The target is an EthD domain-containing protein from Actinomycetes.

Target sequence: MSVKIVALITSKSELSRDEFLRYWNVEHPEYVWKLPELERYVQNPAIEHRTEWAYDGMAELWFPSVAAVAQAFASPEADAVREHEEEFIGDITWFLASESEIVPV

Starting nanobody, numbered sequentially along the chain: QWQLVESGGGLVQAGGSLRLSCTASGFIFRLRDMGWYRQTAGNEREWVAFISSKGSTKYADSVKGRFTISRDNAKNTVYLQMNSLKPEDTAVYYCAAQLGMGIILSWGQGTPVTVSS

Modelled complex:
């Protein structure tokens, strides 16, 4: 049964929104897709709103198991991911998640 | 090969202090979150402290105000400063490399700490 790891991210303060999105949306995926056993990858950039948002974006990565997540993030491919994140990430928080789809009645 | 080597454990009187060190090799230390855990015989490992790759910290309630986690990326080392030690702090202490709070990537071998009354 697949598991999901969620990353909540903020931009480095010195980057414009356009610079942050270029690093994340355009450059970062080539590193992330090299992670062993990654099944699915979704980026969720924060949408402009009247108030300051707590995070600049959220990423979702699906793997076959918790063991697969640990193996992937202990791999050399993860070193490249984490090194690239140093270019644009201010803060990052990771947690494991599962999905519960709530359908209309 | 990922290795984490703890040191600094030993025997100390209640009210005393110890500083544990954990030196990492085989991976890029600055890129990893780190934690300290402890274990008494017959029990599961208990989380003690967490430090993110960016330096953010969290502590278990039982050690807040007494223990401080820190890291030195130039030395590939994470520290646990333990002050005002109590006999109930007696355990084998383990460092861990991790992803966030919940995913352990590698464990150290452990360093025993004994706090006598």
């Amino acid at each position: 049964m697949s598991v999901k790891i969620v990353a909540l991210i903020t931009s480095k303060s010195e980057l414009s929104r356009d610079e942050f999105l270029r690093y994340w949306n355009v450059e970062h995926p080539e590193y992330v897709w090299k992670l062993p056993e990654l099944e699915r990858y979704v980026q969720n950039p924060a949408i402009e709103h009247r108030t300051e948002w707590a995070y600049d974006g959220m990423a979702e990565l699906w793997f076959p198991s918790v063991a697969a997540v640990a193996q992937a993030f202990a791999s050399p491919e993860a070193d490249a991911v984490r090194e690239h994140e140093e270019e644009f990430i201010g803060d990052i928080t990771w947690f494991l998640a599962s999905e519960s789809e709530i359908v209309p009645v | 090969q990922w290795q984490l080597v703890e040191s600094g454990g030993g025997l100390v009187q209640a009210g005393g202090s110890l500083r544990l060190s954990c030196t990492a090799s085989g991976f890029i230390f600055r890129l990893r979150d780190m934690g300290w855990y402890r274990q008494t015989a017959g029990n599961e490992r208990e989380w003690v402290a967490f430090i993110s790759s960016k330096g953010s910290t969290k502590y278990a309630d039982s050690v807040k105000g007494r223990f401080t986690i820190s890291r030195d990326n130039a030395k590939n080392t994470v520290y646990l400063q333990m002050n005002s030690l109590k006999p109930e702090d007696t355990a084998v202490y383990y460092c861990a490399a991790q992803l966030g709070m919940g995913i352990i990537l590698s464990w150290g071998q452990g360093t025993p700490v004994t706090v006598s009354s």

All structures and outcomes here are computed predictions, and none has been tested in the laboratory.

What does Asp33Gly, in the binder's CDR1, do to the starting design? The variant scores about level with it, so the starting design remains the running best. Neither aspartate nor glycine keeps a steady contact with the target here. Elsewhere, binder Trp2 gains a hydrogen bond to the backbone of target Ala74, while binder Leu99 and Ile103 lose touch with target Ile5 and Ala70, respectively. The acidic side chain appears to contribute little.

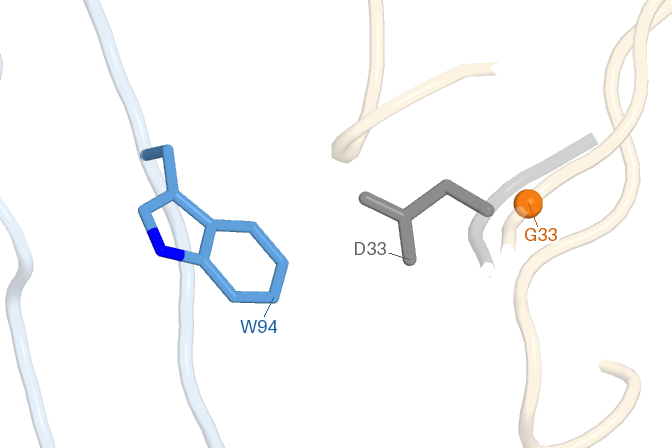
Asp33Gly is shown with target Trp94, with the old side chain in gray, the new one in orange and target residues in blue. These views use one predicted model apiece and draw its polar contacts as dashes; a bond that most other predictions lack is treated as absent in the text.

How does Ile103Met, in CDR3, fare? It scores below the running best and is set aside. Isoleucine rests against a hydrophobic patch formed by target Ile5 and Leu96, on strands, and Val69 and Ala70, on a helix. Methionine keeps all of these except Ile5, and binder Arg32 now lies near the like-charged target Arg82. A longer, more flexible side chain may suit this patch less well than a compact, branched one.

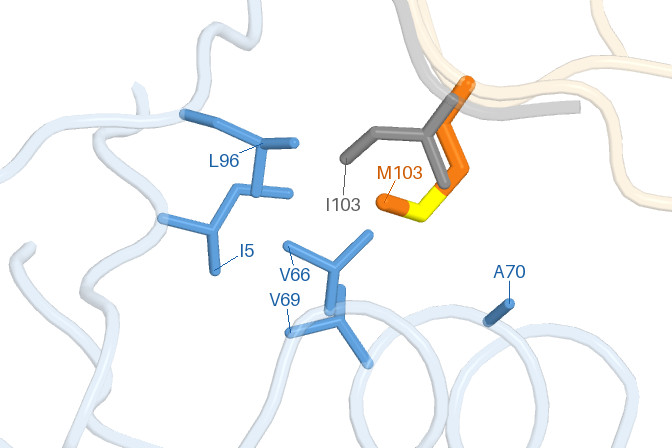
Ile103Met is shown with target Ile5, Val66, Val69, Ala70 and Leu96.

What happens when Arg32Tyr puts an aromatic ring into CDR1? The variant is expected to be a weaker binder than the running best, so arginine stays. Arg32 forms a salt bridge with target Asp79 and a hydrogen bond to the backbone of target Phe73. Tyrosine hydrogen-bonds to both and also leans on target Arg82, but a neutral hydroxyl is probably a poor substitute for a positive charge beside Asp79. The binder's CDR3 also loses its contacts with target Ile5 and Ala70.

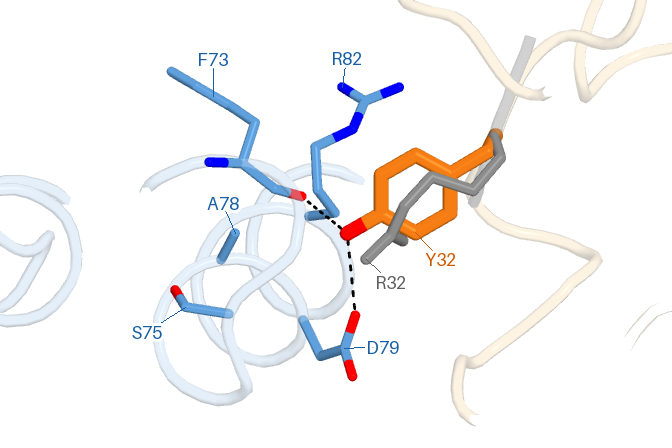
Arg32Tyr is shown with target Phe73, Ser75, Ala78, Asp79 and Arg82.

What comes of Leu99Ile, which moves a side-chain branch in CDR3? It scores about the same as the running best, which keeps its leucine. Leu99 nestles against target Ile5, Phe73 and Trp94. Isoleucine stays with the aromatic rings but no longer reaches Ile5. Having the same size and hydrophobic character seems to be enough for it to stand in.

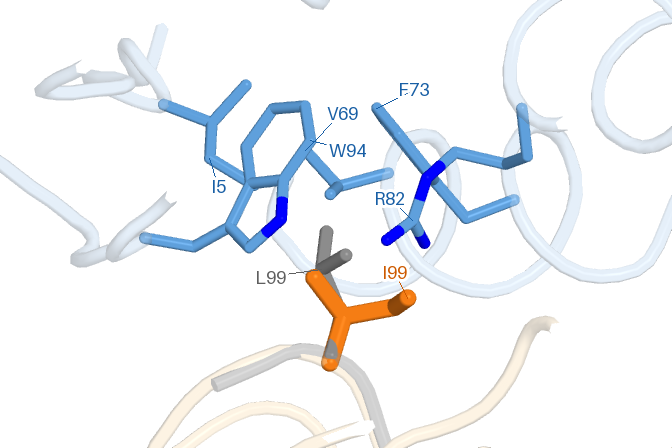
Leu99Ile is shown with target Ile5, Val69, Phe73, Arg82 and Trp94.

How does the design respond to Arg30Ile in CDR1? The variant scores below the running best and is dropped. Arg30 forms salt bridges with Glu83 and Glu86, which lie about a turn apart on a target helix. Isoleucine has no charge to offer these acids and finds no lasting contact. Binder Trp2 gains a hydrogen bond to the backbone of target Ala74, but this apparently cannot make up for the lost pairing.

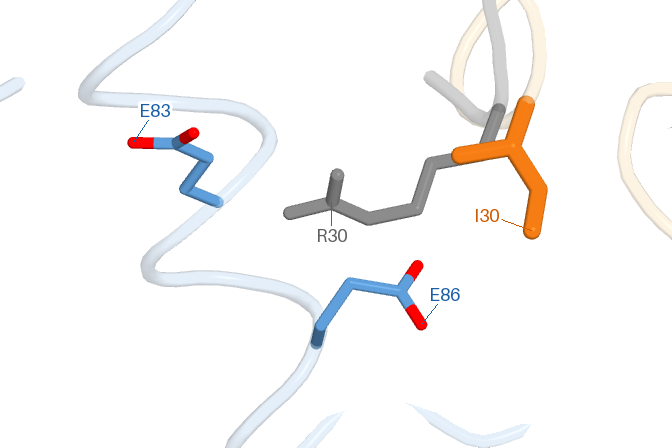
Arg30Ile is shown with target Glu83 and Glu86.

What is the effect of shortening a CDR3 side chain with Ile103Val? This variant scores above the running best and takes its place. Valine keeps the contacts with target Val69, Ala70 and Leu96 and gives up the one with Ile5. Methionine had the same partners and the opposite outcome, so the contacts alone do not explain the gain. One possibility is that a small, branched side chain settles more easily against this patch.

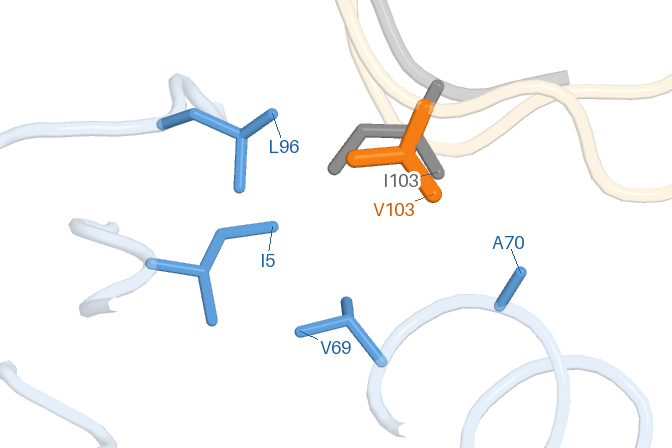
Ile103Val is shown with target Ile5, Val69, Ala70 and Leu96.

With Val103 now in the binder, how does Arg32Tyr fare? It scores far below the running best, and arginine is retained. In this background, Arg32 engages the target through its salt bridge to Asp79. Tyrosine again hydrogen-bonds to target Asp79 and the Phe73 backbone and lies against Arg82, while binder Lys54 and Leu99 part from target Gly90 and Ile5, respectively. Both backgrounds suggest that the charge pair is worth more than the ring's added contact.

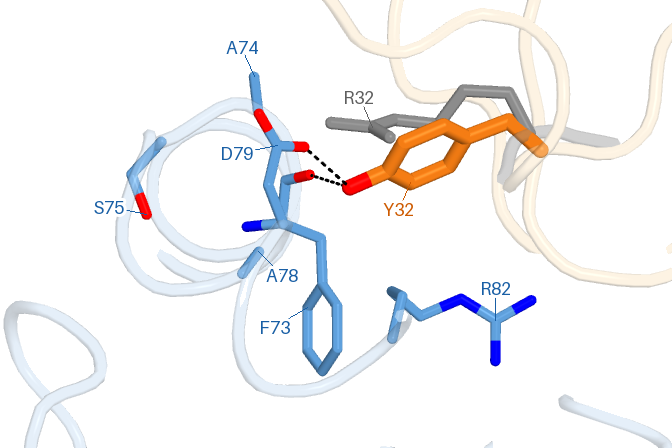
Arg32Tyr is shown with target Phe73, Ala74, Ser75, Ala78, Asp79 and Arg82.

What does Leu105Trp do in CDR3? The variant is expected to be a much weaker binder than the running best and is not kept. Leucine lies against Ala70 and Phe73 on the face of a target helix. With tryptophan, the binder cannot be placed reliably, so its new contacts are unknown. The large indole ring may simply not fit where leucine does.

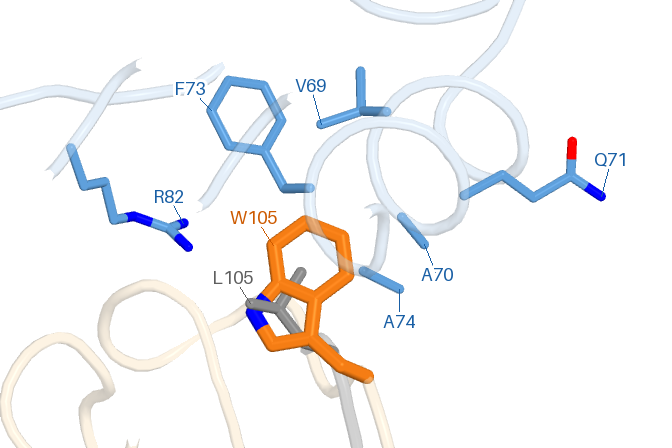
Leu105Trp is shown with target Val69, Ala70, Gln71, Phe73, Ala74 and Arg82.

What follows from Leu31Gly in CDR1? It scores far below the running best, so leucine stays. Leu31 stretches along a target helix, touching Asp79, Arg82, Glu83 and Glu86, and its backbone hydrogen-bonds to Arg82. Glycine preserves that bond but none of the side-chain packing, and new contacts from binder Trp2 and Ile28 do not compensate. Charged residues have nonpolar carbons in their stems, and covering these is probably what makes leucine valuable on such a polar surface.

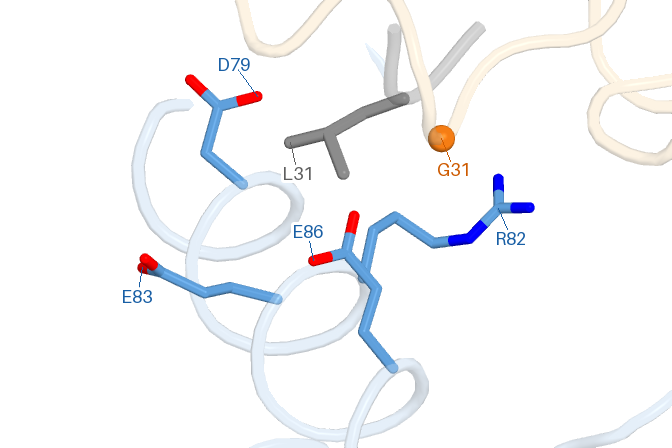
Leu31Gly is shown with target Asp79, Arg82, Glu83 and Glu86.

How does Leu99Trp, in CDR3, compare with the running best? It is expected to be a far weaker binder and is discarded. Leucine fits among target Ile5, Phe73 and Trp94, whereas the tryptophan variant yields no trustworthy arrangement of the complex. Since the similarly sized isoleucine is tolerated, excess bulk is a plausible cause.

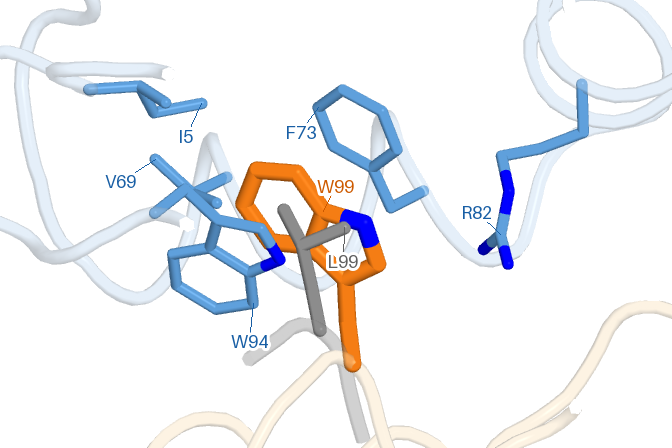
Leu99Trp is shown with target Ile5, Val69, Phe73, Arg82 and Trp94.

What about Gly100Ile, one position further along CDR3? This variant scores far below the running best, and glycine is kept. Gly100 only grazes target Trp94, and with isoleucine the modelled complex is too uncertain to read contacts from. Glycine may allow a loop shape that isoleucine resists, or there may be no room for a side chain. A residue can matter even when it makes little contact itself.

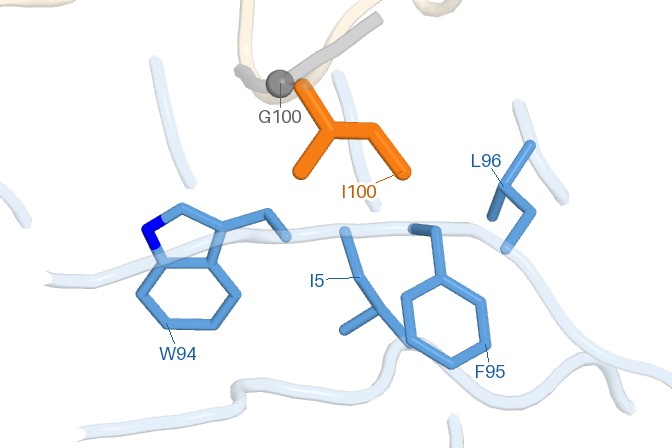
Gly100Ile is laid onto the earlier design's pose, with target Ile5, Trp94, Phe95 and Leu96.

What happens when Arg30Asn places a small polar residue in CDR1? The variant scores below the running best and is not carried forward. The salt bridges to target Glu83 and Glu86 disappear, and asparagine forms nothing stable in their place. Binder Lys54 trades its contact with target Gly90 for a salt bridge to Glu86, while binder Leu31 loses target Asp79. Polarity alone does not seem to replace arginine, even with a lysine picking up one of its partners.

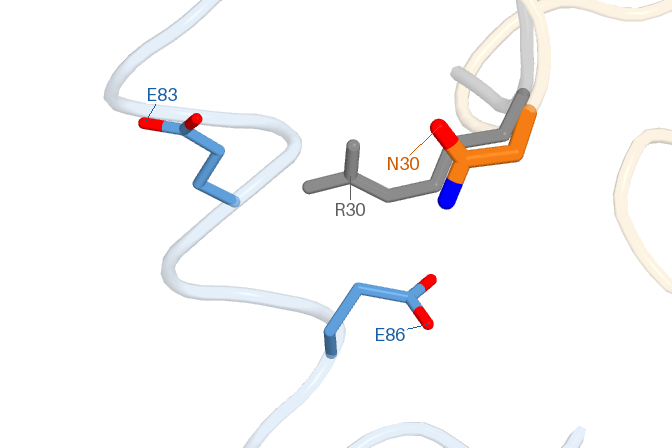
Arg30Asn is shown with target Glu83 and Glu86.

Where does Leu99Val leave the design? It is expected to be a much weaker binder than the running best, so Leu99 remains in CDR3. Valine touches target Phe73 and Trp94 but loses Ile5. Isoleucine has the same contacts without the penalty, so losing Ile5 cannot be the whole explanation. The smaller valine may leave this hydrophobic space underfilled.

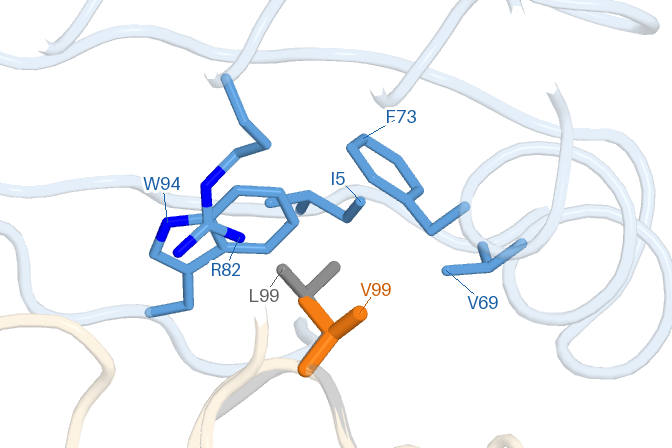
Leu99Val is shown with target Ile5, Val69, Phe73, Arg82 and Trp94.

And how does Leu99Phe fare at the same position? It scores far below the running best and is set aside. Phenylalanine keeps leucine's contacts with target Ile5, Phe73 and Trp94 and adds Val69. In CDR1, however, binder Leu31 loses target Asp79 and Glu83, and binder Arg32 comes close to the positive target Arg82. The ring may be accommodated only by shifting the rest of the interface, which fits a preference for leucine's volume here.

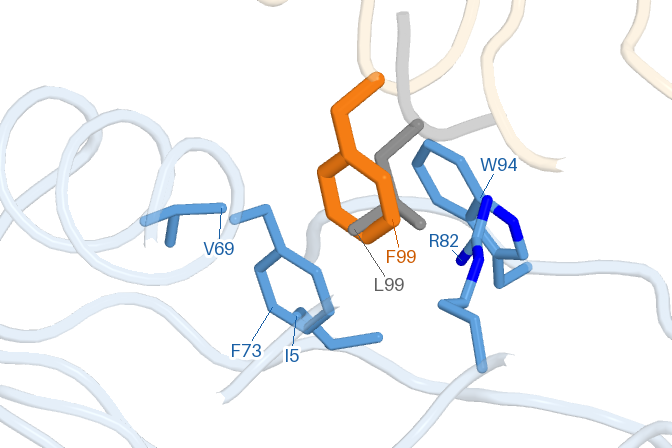
Leu99Phe is shown with target Ile5, Val69, Phe73, Arg82 and Trp94.

What does Arg30Gln, with a longer amide side chain, do in CDR1? The variant is expected to be a weaker binder than the running best, and arginine stays. Glutamine holds on to neither target Glu83 nor Glu86, although binder Lys54 again pairs with Glu86. Isoleucine, asparagine and glutamine all fall short here, which points to arginine's positive charge, perhaps together with its reach.

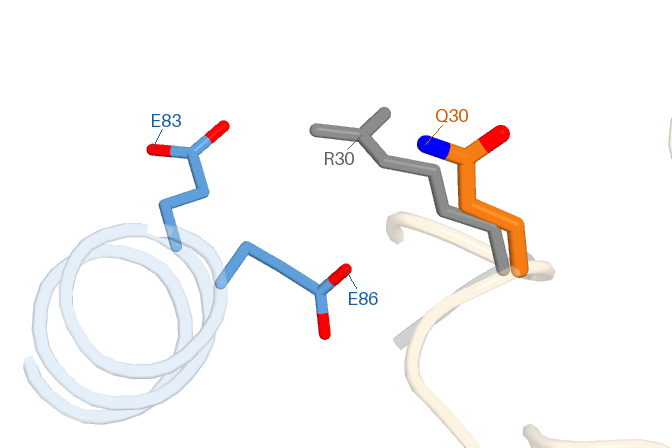
Arg30Gln is shown with target Glu83 and Glu86.

What comes of adding a methyl group in CDR2 with Ser53Thr? The variant scores above the running best, and the change is kept. Serine and threonine both merely brush target Arg82, and binder Lys54 loses its contact with target Gly90. These contacts do not account for the improvement. Threonine's branched side chain might steady the loop, but that is conjecture.

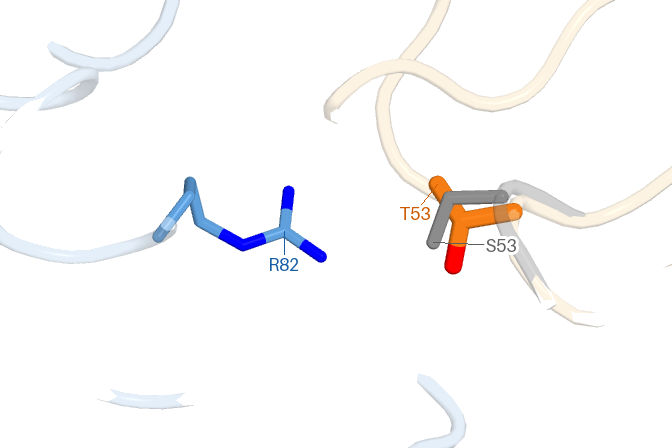
Ser53Thr is shown with target Arg82.

The best design overall is Ser53Thr/Ile103Val, which scores far above the starting nanobody and has a confidently predicted interface.

Final sequence: QWQLVESGGGLVQAGGSLRLSCTASGFIFRLRDMGWYRQTAGNEREWVAFISTKGSTKYADSVKGRFTISRDNAKNTVYLQMNSLKPEDTAVYYCAAQLGMGVILSWGQGTPVTVSS

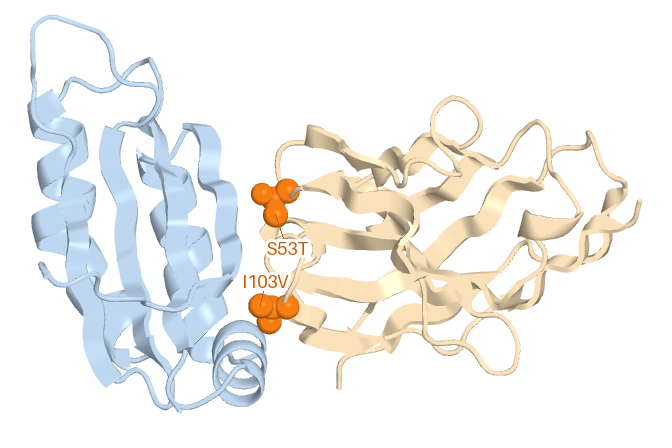
The whole final complex is shown with the target in pale blue, the binder in pale orange and the side chains of Ser53Thr/Ile103Val as orange spheres.

For this target, the predictions favor a binder that meets a charged helix with CDR1 and a hydrophobic patch with CDR3. In CDR1, they favor Arg30 opposite target Glu83 and Glu86, and Arg32 opposite target Asp79. Every neutral replacement tried for these arginines scores lower. Between them, Leu31 supplies a nonpolar side chain along the helix, which its backbone hydrogen bond alone does not appear to replace. Binder Trp2 and Ile28 also touch target Ala74 and Asp79, respectively, but their preferences are untested.

In CDR3, the predictions favor aliphatic side chains of closely matched size. Position 99 takes leucine or isoleucine against target Phe73 and Trp94, position 103 does best with valine against target Val69, Ala70 and Leu96, and position 105 prefers leucine to tryptophan against target Ala70 and Phe73. Glycine at binder position 100 and threonine at 53 in CDR2 are favored despite making little contact. The changes to avoid are neutralizing the arginines at 30 and 32, removing the side chain at 31, shrinking 99 to valine, and adding bulk at 99, 100 or 105.